Biochemist: How does a nanobody grip a surface that mixes greasy side chains with acids and arginines, many of them on loops? That is the problem posed by the bacterial UPF0225 protein Deima_1782.

The target sequence: MSTFSASTYPPFKPCPCGSGRSYSACCAPRHDGSRPAETAEALMRSRYSAYVLNIEPYIRASWHPDTCPEDLLLNDGTKWLSLKITGTEAGGPDDERGTVSFDAMYHLHGRKRRLRERSEFTRLNGAWVYVDGVIS

The starting nanobody: DVQLVESGGGLVQPGGSLRLSCAASESILRFYILAWYRQGPGEQRELVAVIFTDGDPSYADSVKGRFTISRDNAKNMVYLLMSNLRPEDTAVYYCNRWPQGPWGQGTQVTVSS

A model of the two together, with the target as the first chain:
């Protein structure tokens, strides 16, 4: 059994989510539970970082239980390269729902590709969780 | 919630062919990136073929040239045509949304003489 976020990824390295902040100042507090995401965008960034860092418990815990897959597959050959948030609708600290649009660059089967998604988030027992997304 | 149900598995001899089918529960398949995965005995599940929303496919090296993924959005179907099958292709095959979606029970493919 291991601690995922603080002991595995150097806390002073740039956060994988591309915010320009260090991991310890950005997504690490979401992953270790000390400071949960306050907005849908913060949740989205923390989930992306968890995919990069292979932190399955966080990905599952931040997923709405009605839509979360029973088994997550993180090591399918996809390498996530970068994230760019392209827009948000609602999802602020006082909102109950929100969406986040983003581009993610990835490498799969010998090619670099772009995933575009508009992700839906909601509050569940006061915490932001991911619901589902539309990919293009 | 869209459910994806796999079928078409069976026992086949080496060198043979088989077409797997994946049926969607609703008429919105055209918005998904869809994939076939497989899990052999004692192995981890692996991604073998992806079909993107524009119809472009991609394949793992182990199946390239032998497997063809396709989609029929009008019928809410995804297919995996497998040819020149080998014993190492023996696995339970799953259809799912990429990069993550709910898993079905899969369909067993056994390649044996």
């Amino acid at each position: 059994m291991s601690t995922f976020s603080a002991s595995t990824y150097p806390p002073f390295k740039p956060c994988p989510c591309g915010s320009g902040r260090s991991y310890s100042a950005c997504c690490a507090p979401r992953h270790d539970g000390s400071r949960p995401a306050e907005t849908a965008e913060a949740l989205m960034r923390s989930r992306y970082s968890a995919y990069v860092l292979n932190i399955e418990p966080y990905i599952r815990a931040s997923w709405h239980p009605d839509t979360c897959p029973e088994d997550l597959l993180l090591n399918d050959g996809t390498k996530w390269l970068s994230l760019k948030i392209t827009g948000t609708e609602a999802g602020g600290p006082d909102d109950e729902r929100g969406t986040v649009s983003f581009d993610a660059m990835y490498h799969l089967h010998g090619r670099k590709r772009r995933l575009r998604e508009r992700s839906e988030f909601t509050r569940l027992n006061g915490a932001w969780v991911y619901v589902d997304g539309v990919i293009s | 919630d869209v459910q994806l149900v796999e079928s078409g598995g069976g026992l086949v001899q080496p060198g043979g062919s088989l077409r797997l089918s994946c049926a969607a529960s609703e008429s919105i398949l055209r918005f998904y990136i869809l994939a076939w995965y497989r899990q052999g005995p004692g192995e981890q599940r692996e991604l073998v073929a992806v079909i993107f929303t524009d119809g472009d496919p991609s394949y793992a090296d182990s199946v390239k040239g032998r497997f063809t993924i396709s989609r029929d959005n009008a019928k809410n179907m995804v297919y995996l045509l497998m040819s020149n099958l080998r014993p190492e292709d023996t696995a339970v095959y799953y259809c799912n949304r990429w990069p993550q979606g709910p898993w079905g029970q899969g369909t067993q493919v056994t390649v044996s003489s």

Structural biologist: It has to cover the hydrophobic groups while giving polar ones partners. Every structure and outcome here is computed, not measured. Numbering runs sequentially along each chain, not by an antibody scheme. Changes are to the binder, and each mutant is built on and compared with the reference, the best design so far.

Biochemist: Does W98->F, in CDR3, enhance predicted affinity over the starting design?

Structural biologist: No, it is greatly diminished. W98 hydrogen-bonds to target D76 and rests against T78, W80, Y106 and L108. Phenylalanine is smaller and lacks the indole NH, which may be why no reliable pose emerges.

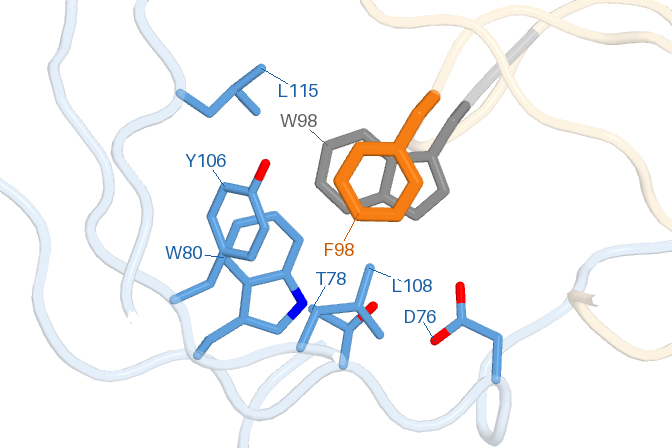
W98->F near target D76, W80 and Y106, with the old side chain gray, the new orange and target residues blue. In every panel, a dashed line is a polar contact in that particular model; the text follows the consensus of the predictions, so the two can differ.

Biochemist: Tell me whether P57->L, in CDR2, leaves predicted binding better or worse.

Structural biologist: Better, so it joins the reference. Proline grazes target R111 and R113, and leucine only R111. Contacts don't explain the gain; perhaps the backbone benefits from losing proline's constraint.

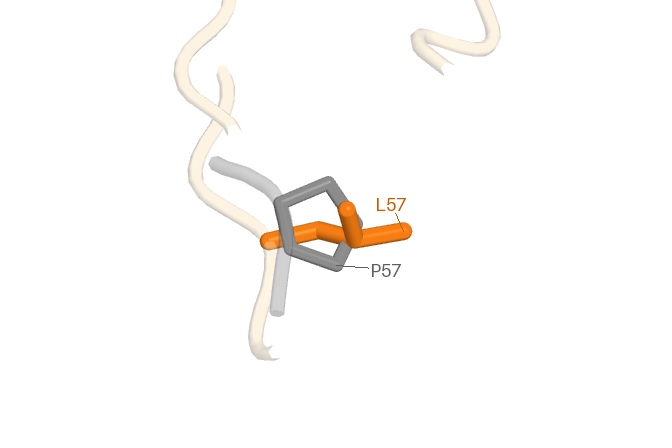
P57->L, with no target residue close enough to draw.

Biochemist: Is modelled binding preserved, improved or reduced following D56->G next door?

Structural biologist: Reduced. D56 forms salt bridges with target R111 and R113, whereas glycine merely brushes R113. Losing that charge pairing probably outweighs the packing gained elsewhere.

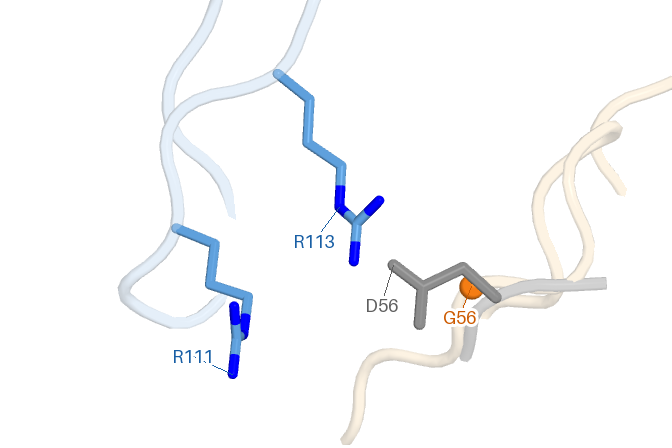
D56->G beside target R111 and R113.

Biochemist: Does W98->L raise the expected affinity?

Structural biologist: No, it falls sharply. Tryptophan here lies against target T78, W80 and Y106 and hydrogen-bonds to T78, while the mutant has no dependable pose. Hydrophobicity alone seems insufficient.

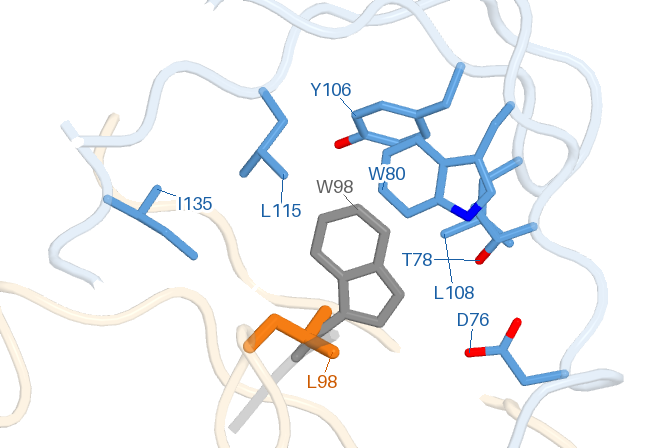
W98->L, laid onto the earlier pose, near target T78, W80 and Y106.

Biochemist: Is predicted binding better or worse with S58->R in CDR2 and Q100->N in CDR3?

Structural biologist: Far worse, with no trustworthy pose. In the reference, S58 hydrogen-bonds to target H109, while Q100 touches W63 and bonds to the L73 backbone. Arginine may be repelled by nearby target arginines, or asparagine may fall short; the two effects can't be separated.

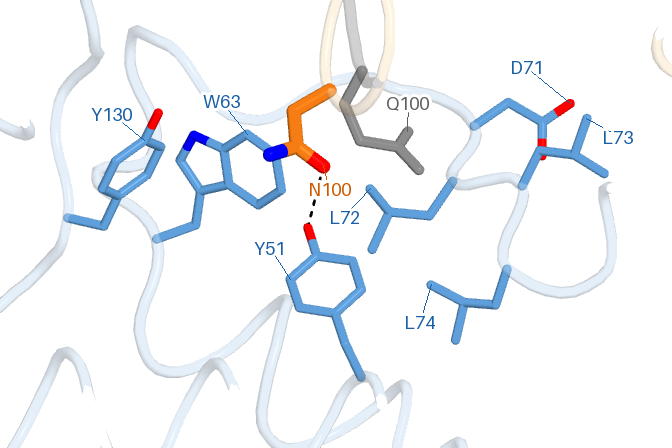
Q100->N near target Y51, W63 and L73.

Biochemist: Does S58->D preserve, improve or reduce computed binding?

Structural biologist: It reduces it. Aspartate keeps the bond to target H109, touches L108 and adds a salt bridge to R113, though binder D56 stops packing against that arginine. The contacts look favorable and don't explain the loss.

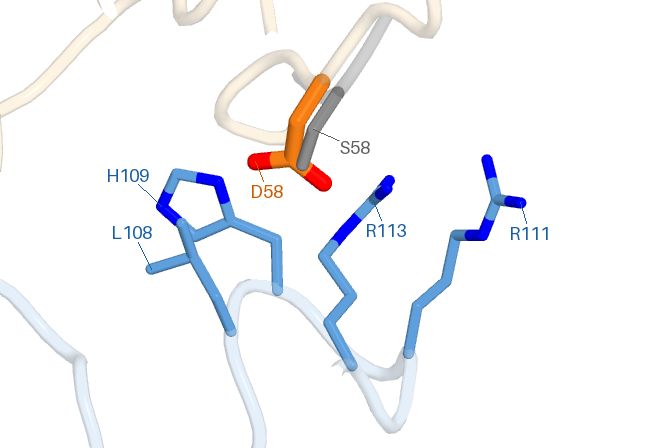
S58->D beside target L108, H109 and R113.

Biochemist: Do F31->I and Y32->I in CDR1, with F52->Y in CDR2, enhance predicted affinity?

Structural biologist: Yes, and all three carry forward. Position 31 still skims target I135, position 32 still has no steady contact, and tyrosine lies against R113 as phenylalanine does. Binder Q100 gains packing on target Y51, and binder L47 loses it on L108. No single change can take the credit.

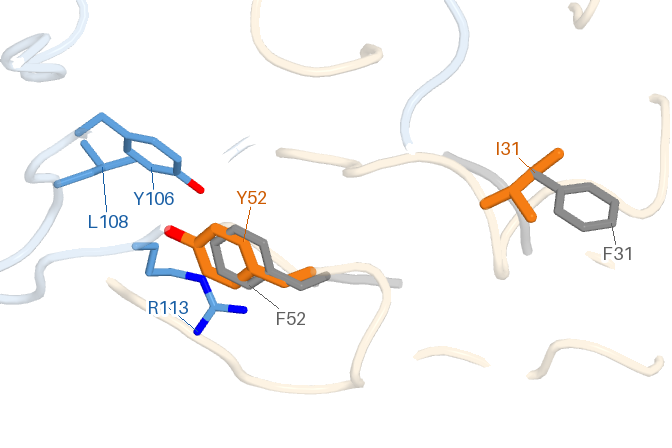
F52->Y and F31->I, with target Y106, L108 and R113.

Biochemist: Tell me how L57->P, W98->F and Q100->N together affect modelled binding.

Structural biologist: It is far worse, and the mutant can't be placed with confidence. It undoes the helpful leucine and shrinks both W98 and Q100, which in the reference covers target Y51, W63 and L72. Any of these could contribute.

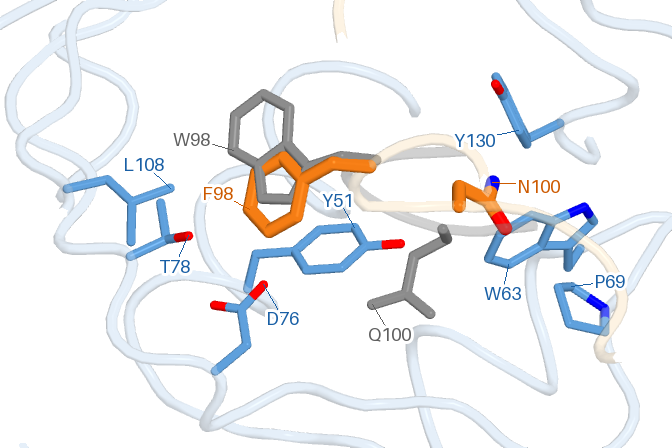
W98->F and Q100->N, laid onto the earlier pose, near target Y51, W63, D76 and T78.

Biochemist: What happens to predicted binding after I31->L, with P102->N in CDR3?

Structural biologist: It improves, and both enter the reference. Position 31 remains at the fringe of target I135. Where P102 only grazes target P69, asparagine nestles against it and hydrogen-bonds to the E70 backbone, which proline cannot do. Binder L47 also gains a backbone bond to target H109. Asparagine is the likelier contributor, though it isn't isolated.

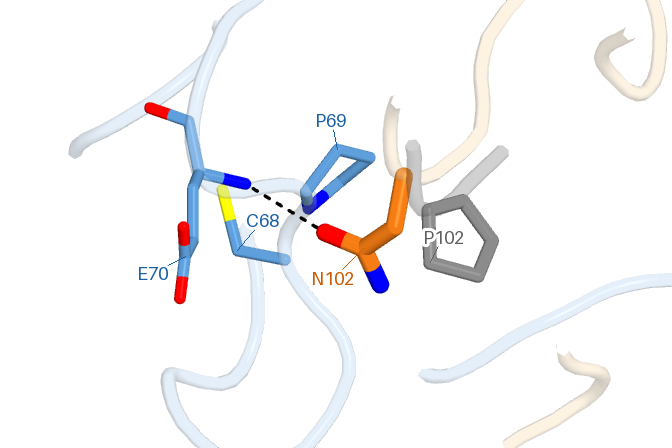
P102->N beside target C68, P69 and E70.

Biochemist: Is expected affinity enhanced by V50->P, in CDR2, with W98->F?

Structural biologist: No, diminished. Position 50 just brushes target L108 and H109 either way. F98 keeps much of the packing but loses L108 and the hydrogen bonds to D76 and T78, a plausible cost. The salt bridge from binder D54 to target R113 goes too.

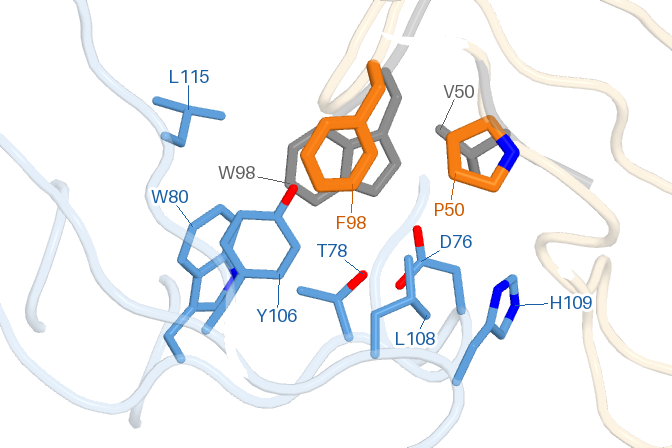
W98->F and V50->P near target D76, T78, L108 and H109.

Biochemist: And W98->F alone on this reference: better or worse in the prediction?

Structural biologist: Worse. Phenylalanine still meets target T78, W80 and Y106, but gives up the hydrogen bonds and its own contact with L108 and L115. That suggests the indole's breadth and NH both matter.

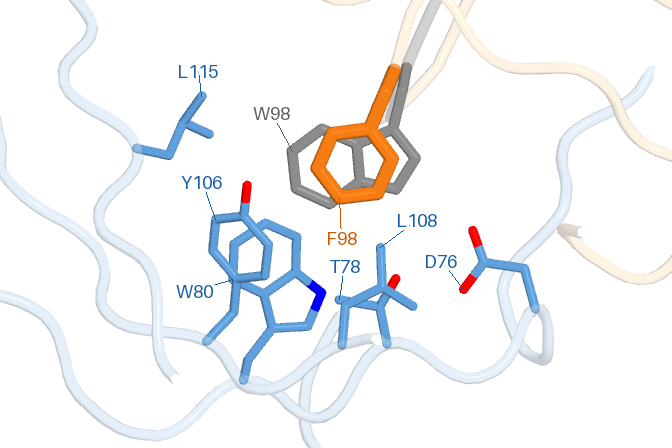
W98->F among target T78, W80, Y106, L108 and L115.

Biochemist: Is computed binding preserved with V50->P, W98->F and N102->P?

Structural biologist: No, it is greatly reduced. P50 stays peripheral, F98 again lacks hydrogen bonds, and P102 forfeits the bond to the target E70 backbone. The drop is larger than with the first two changes alone, which supports a role for N102.

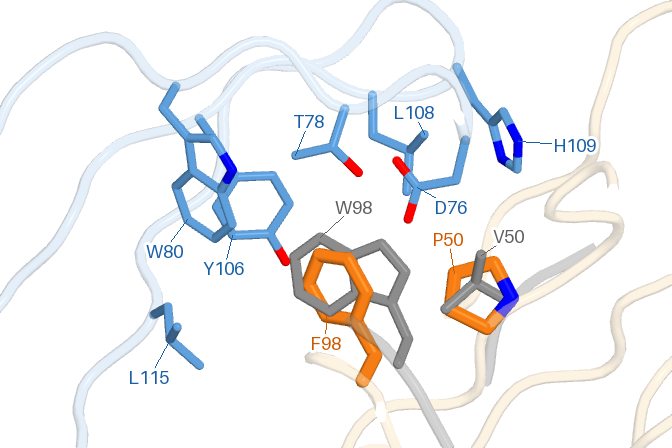
W98->F and V50->P near target W80, Y106, L108 and H109.

Biochemist: Does V50->P by itself enhance predicted affinity?

Structural biologist: No, it diminishes it. Both residues make only glancing contact with target L108 and H109, and binder Y52 even gains a hydrogen bond to target Y106. Contacts don't account for this; proline may disturb the strand leading into CDR2.

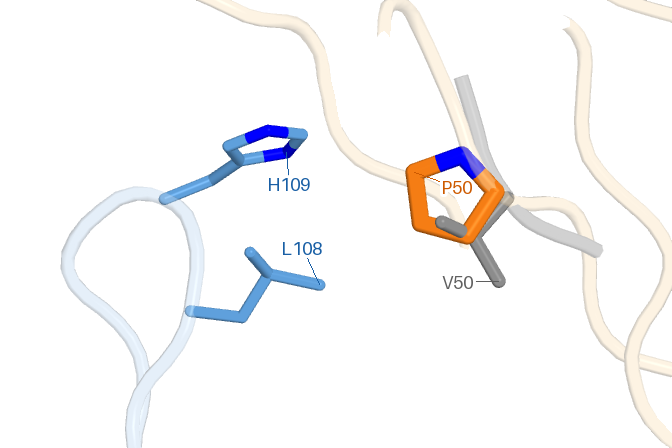
V50->P beside target L108 and H109.

Biochemist: Tell me whether V50->P, Y52->D and N102->P leave modelled binding better or worse.

Structural biologist: Worse. Y52 lies against target R113, but aspartate hardly reaches it and forms no salt bridge. Binder D54 loses its bridge to R113, and P102 lacks the E70 bond. Since P50 hurts on its own, aspartate's share is uncertain.

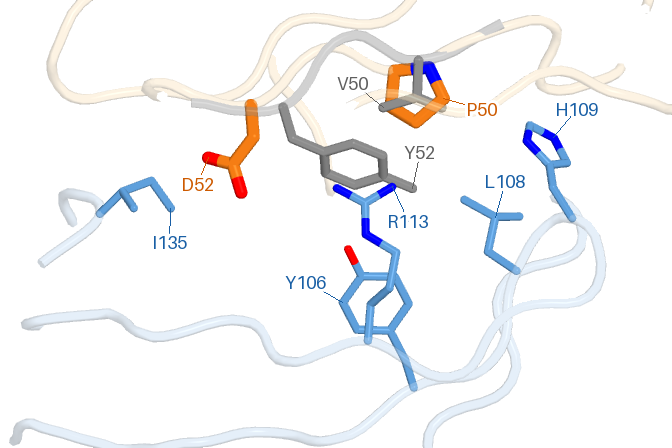
Y52->D and V50->P near target Y106, H109 and R113.

Biochemist: Following L57->W, S58->L and N102->S, is predicted binding preserved, improved or reduced?

Structural biologist: Greatly reduced. W57 makes a backbone hydrogen bond to target R111, and L58 presses against L108, H109 and R111. But H109 loses its bonds to binder S58, L47 and Y59, and S102 doesn't bond to target E70. Added bulk seems a poor trade for those polar links.

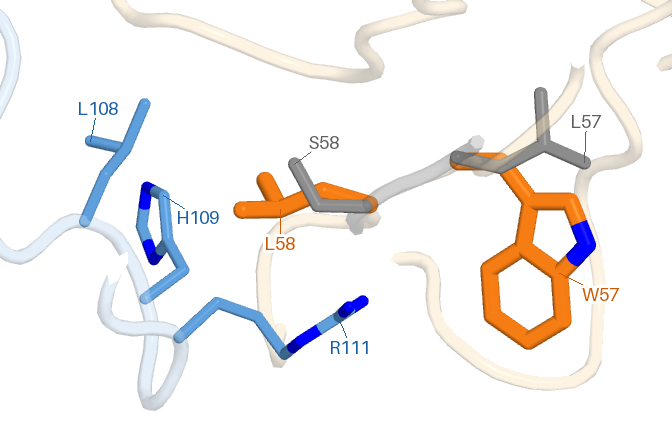
S58->L and L57->W beside target L108, H109 and R111.

Biochemist: Do L57->P and Y59->N in CDR2, with G101->K in CDR3, enhance expected affinity?

Structural biologist: No, it is diminished. Position 57 stays marginal, and N59 retains the backbone bond to target H109. Unlike glycine, K101 forms a salt bridge with target D132, but binder D54 loses its bridge to R113. Restoring proline may contribute, though nothing here isolates it.

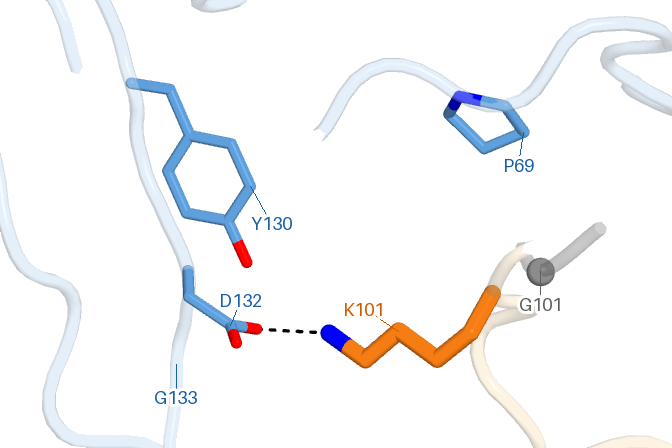
G101->K near target P69, Y130 and D132.

Biochemist: Which design comes out best overall?

Structural biologist: The one carrying F31->L, Y32->I, F52->Y, P57->L and P102->N. It is predicted to bind far better than the start, with a confidently modelled interface.

Its sequence: DVQLVESGGGLVQPGGSLRLSCAASESILRLIILAWYRQGPGEQRELVAVIYTDGDLSYADSVKGRFTISRDNAKNMVYLLMSNLRPEDTAVYYCNRWPQGNWGQGTQVTVSS

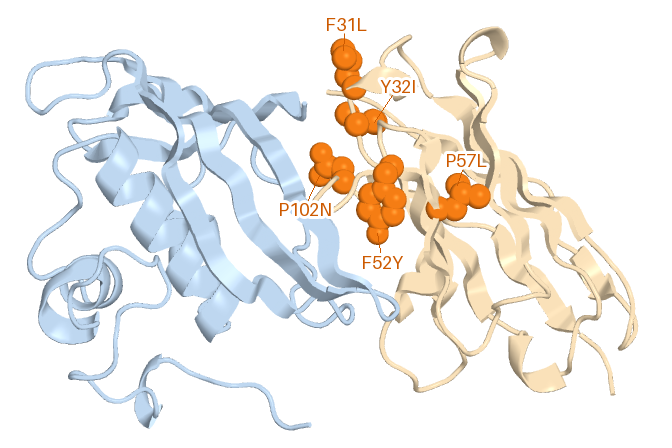
The final complex, target pale blue and binder pale orange, with side chains that differ from the start as orange spheres.

Biochemist: So what does this target want from a binder?

Structural biologist: The predictions favor tryptophan at binder position 98, covering target W80, Y106, L108 and L115 and hydrogen-bonding to D76 and T78. They favor an acid at 56 facing R111 and R113, and a small serine at 58 against H109. Binder Q100 and N102 offer amides to the target backbone at L73 and E70, though their support comes from combined changes.

The best model also has binder Y52 and D54 on target R113, binder R97 paired with target D132, and framework Y37, R45 and W103 around target L73.

The predictions disfavor shrinking W98, stripping away the D56 side chain, and proline at 50, 57 or probably 102. They also warn against chasing extra salt bridges, since the mutants that add one at 58 or 101 both fare worse.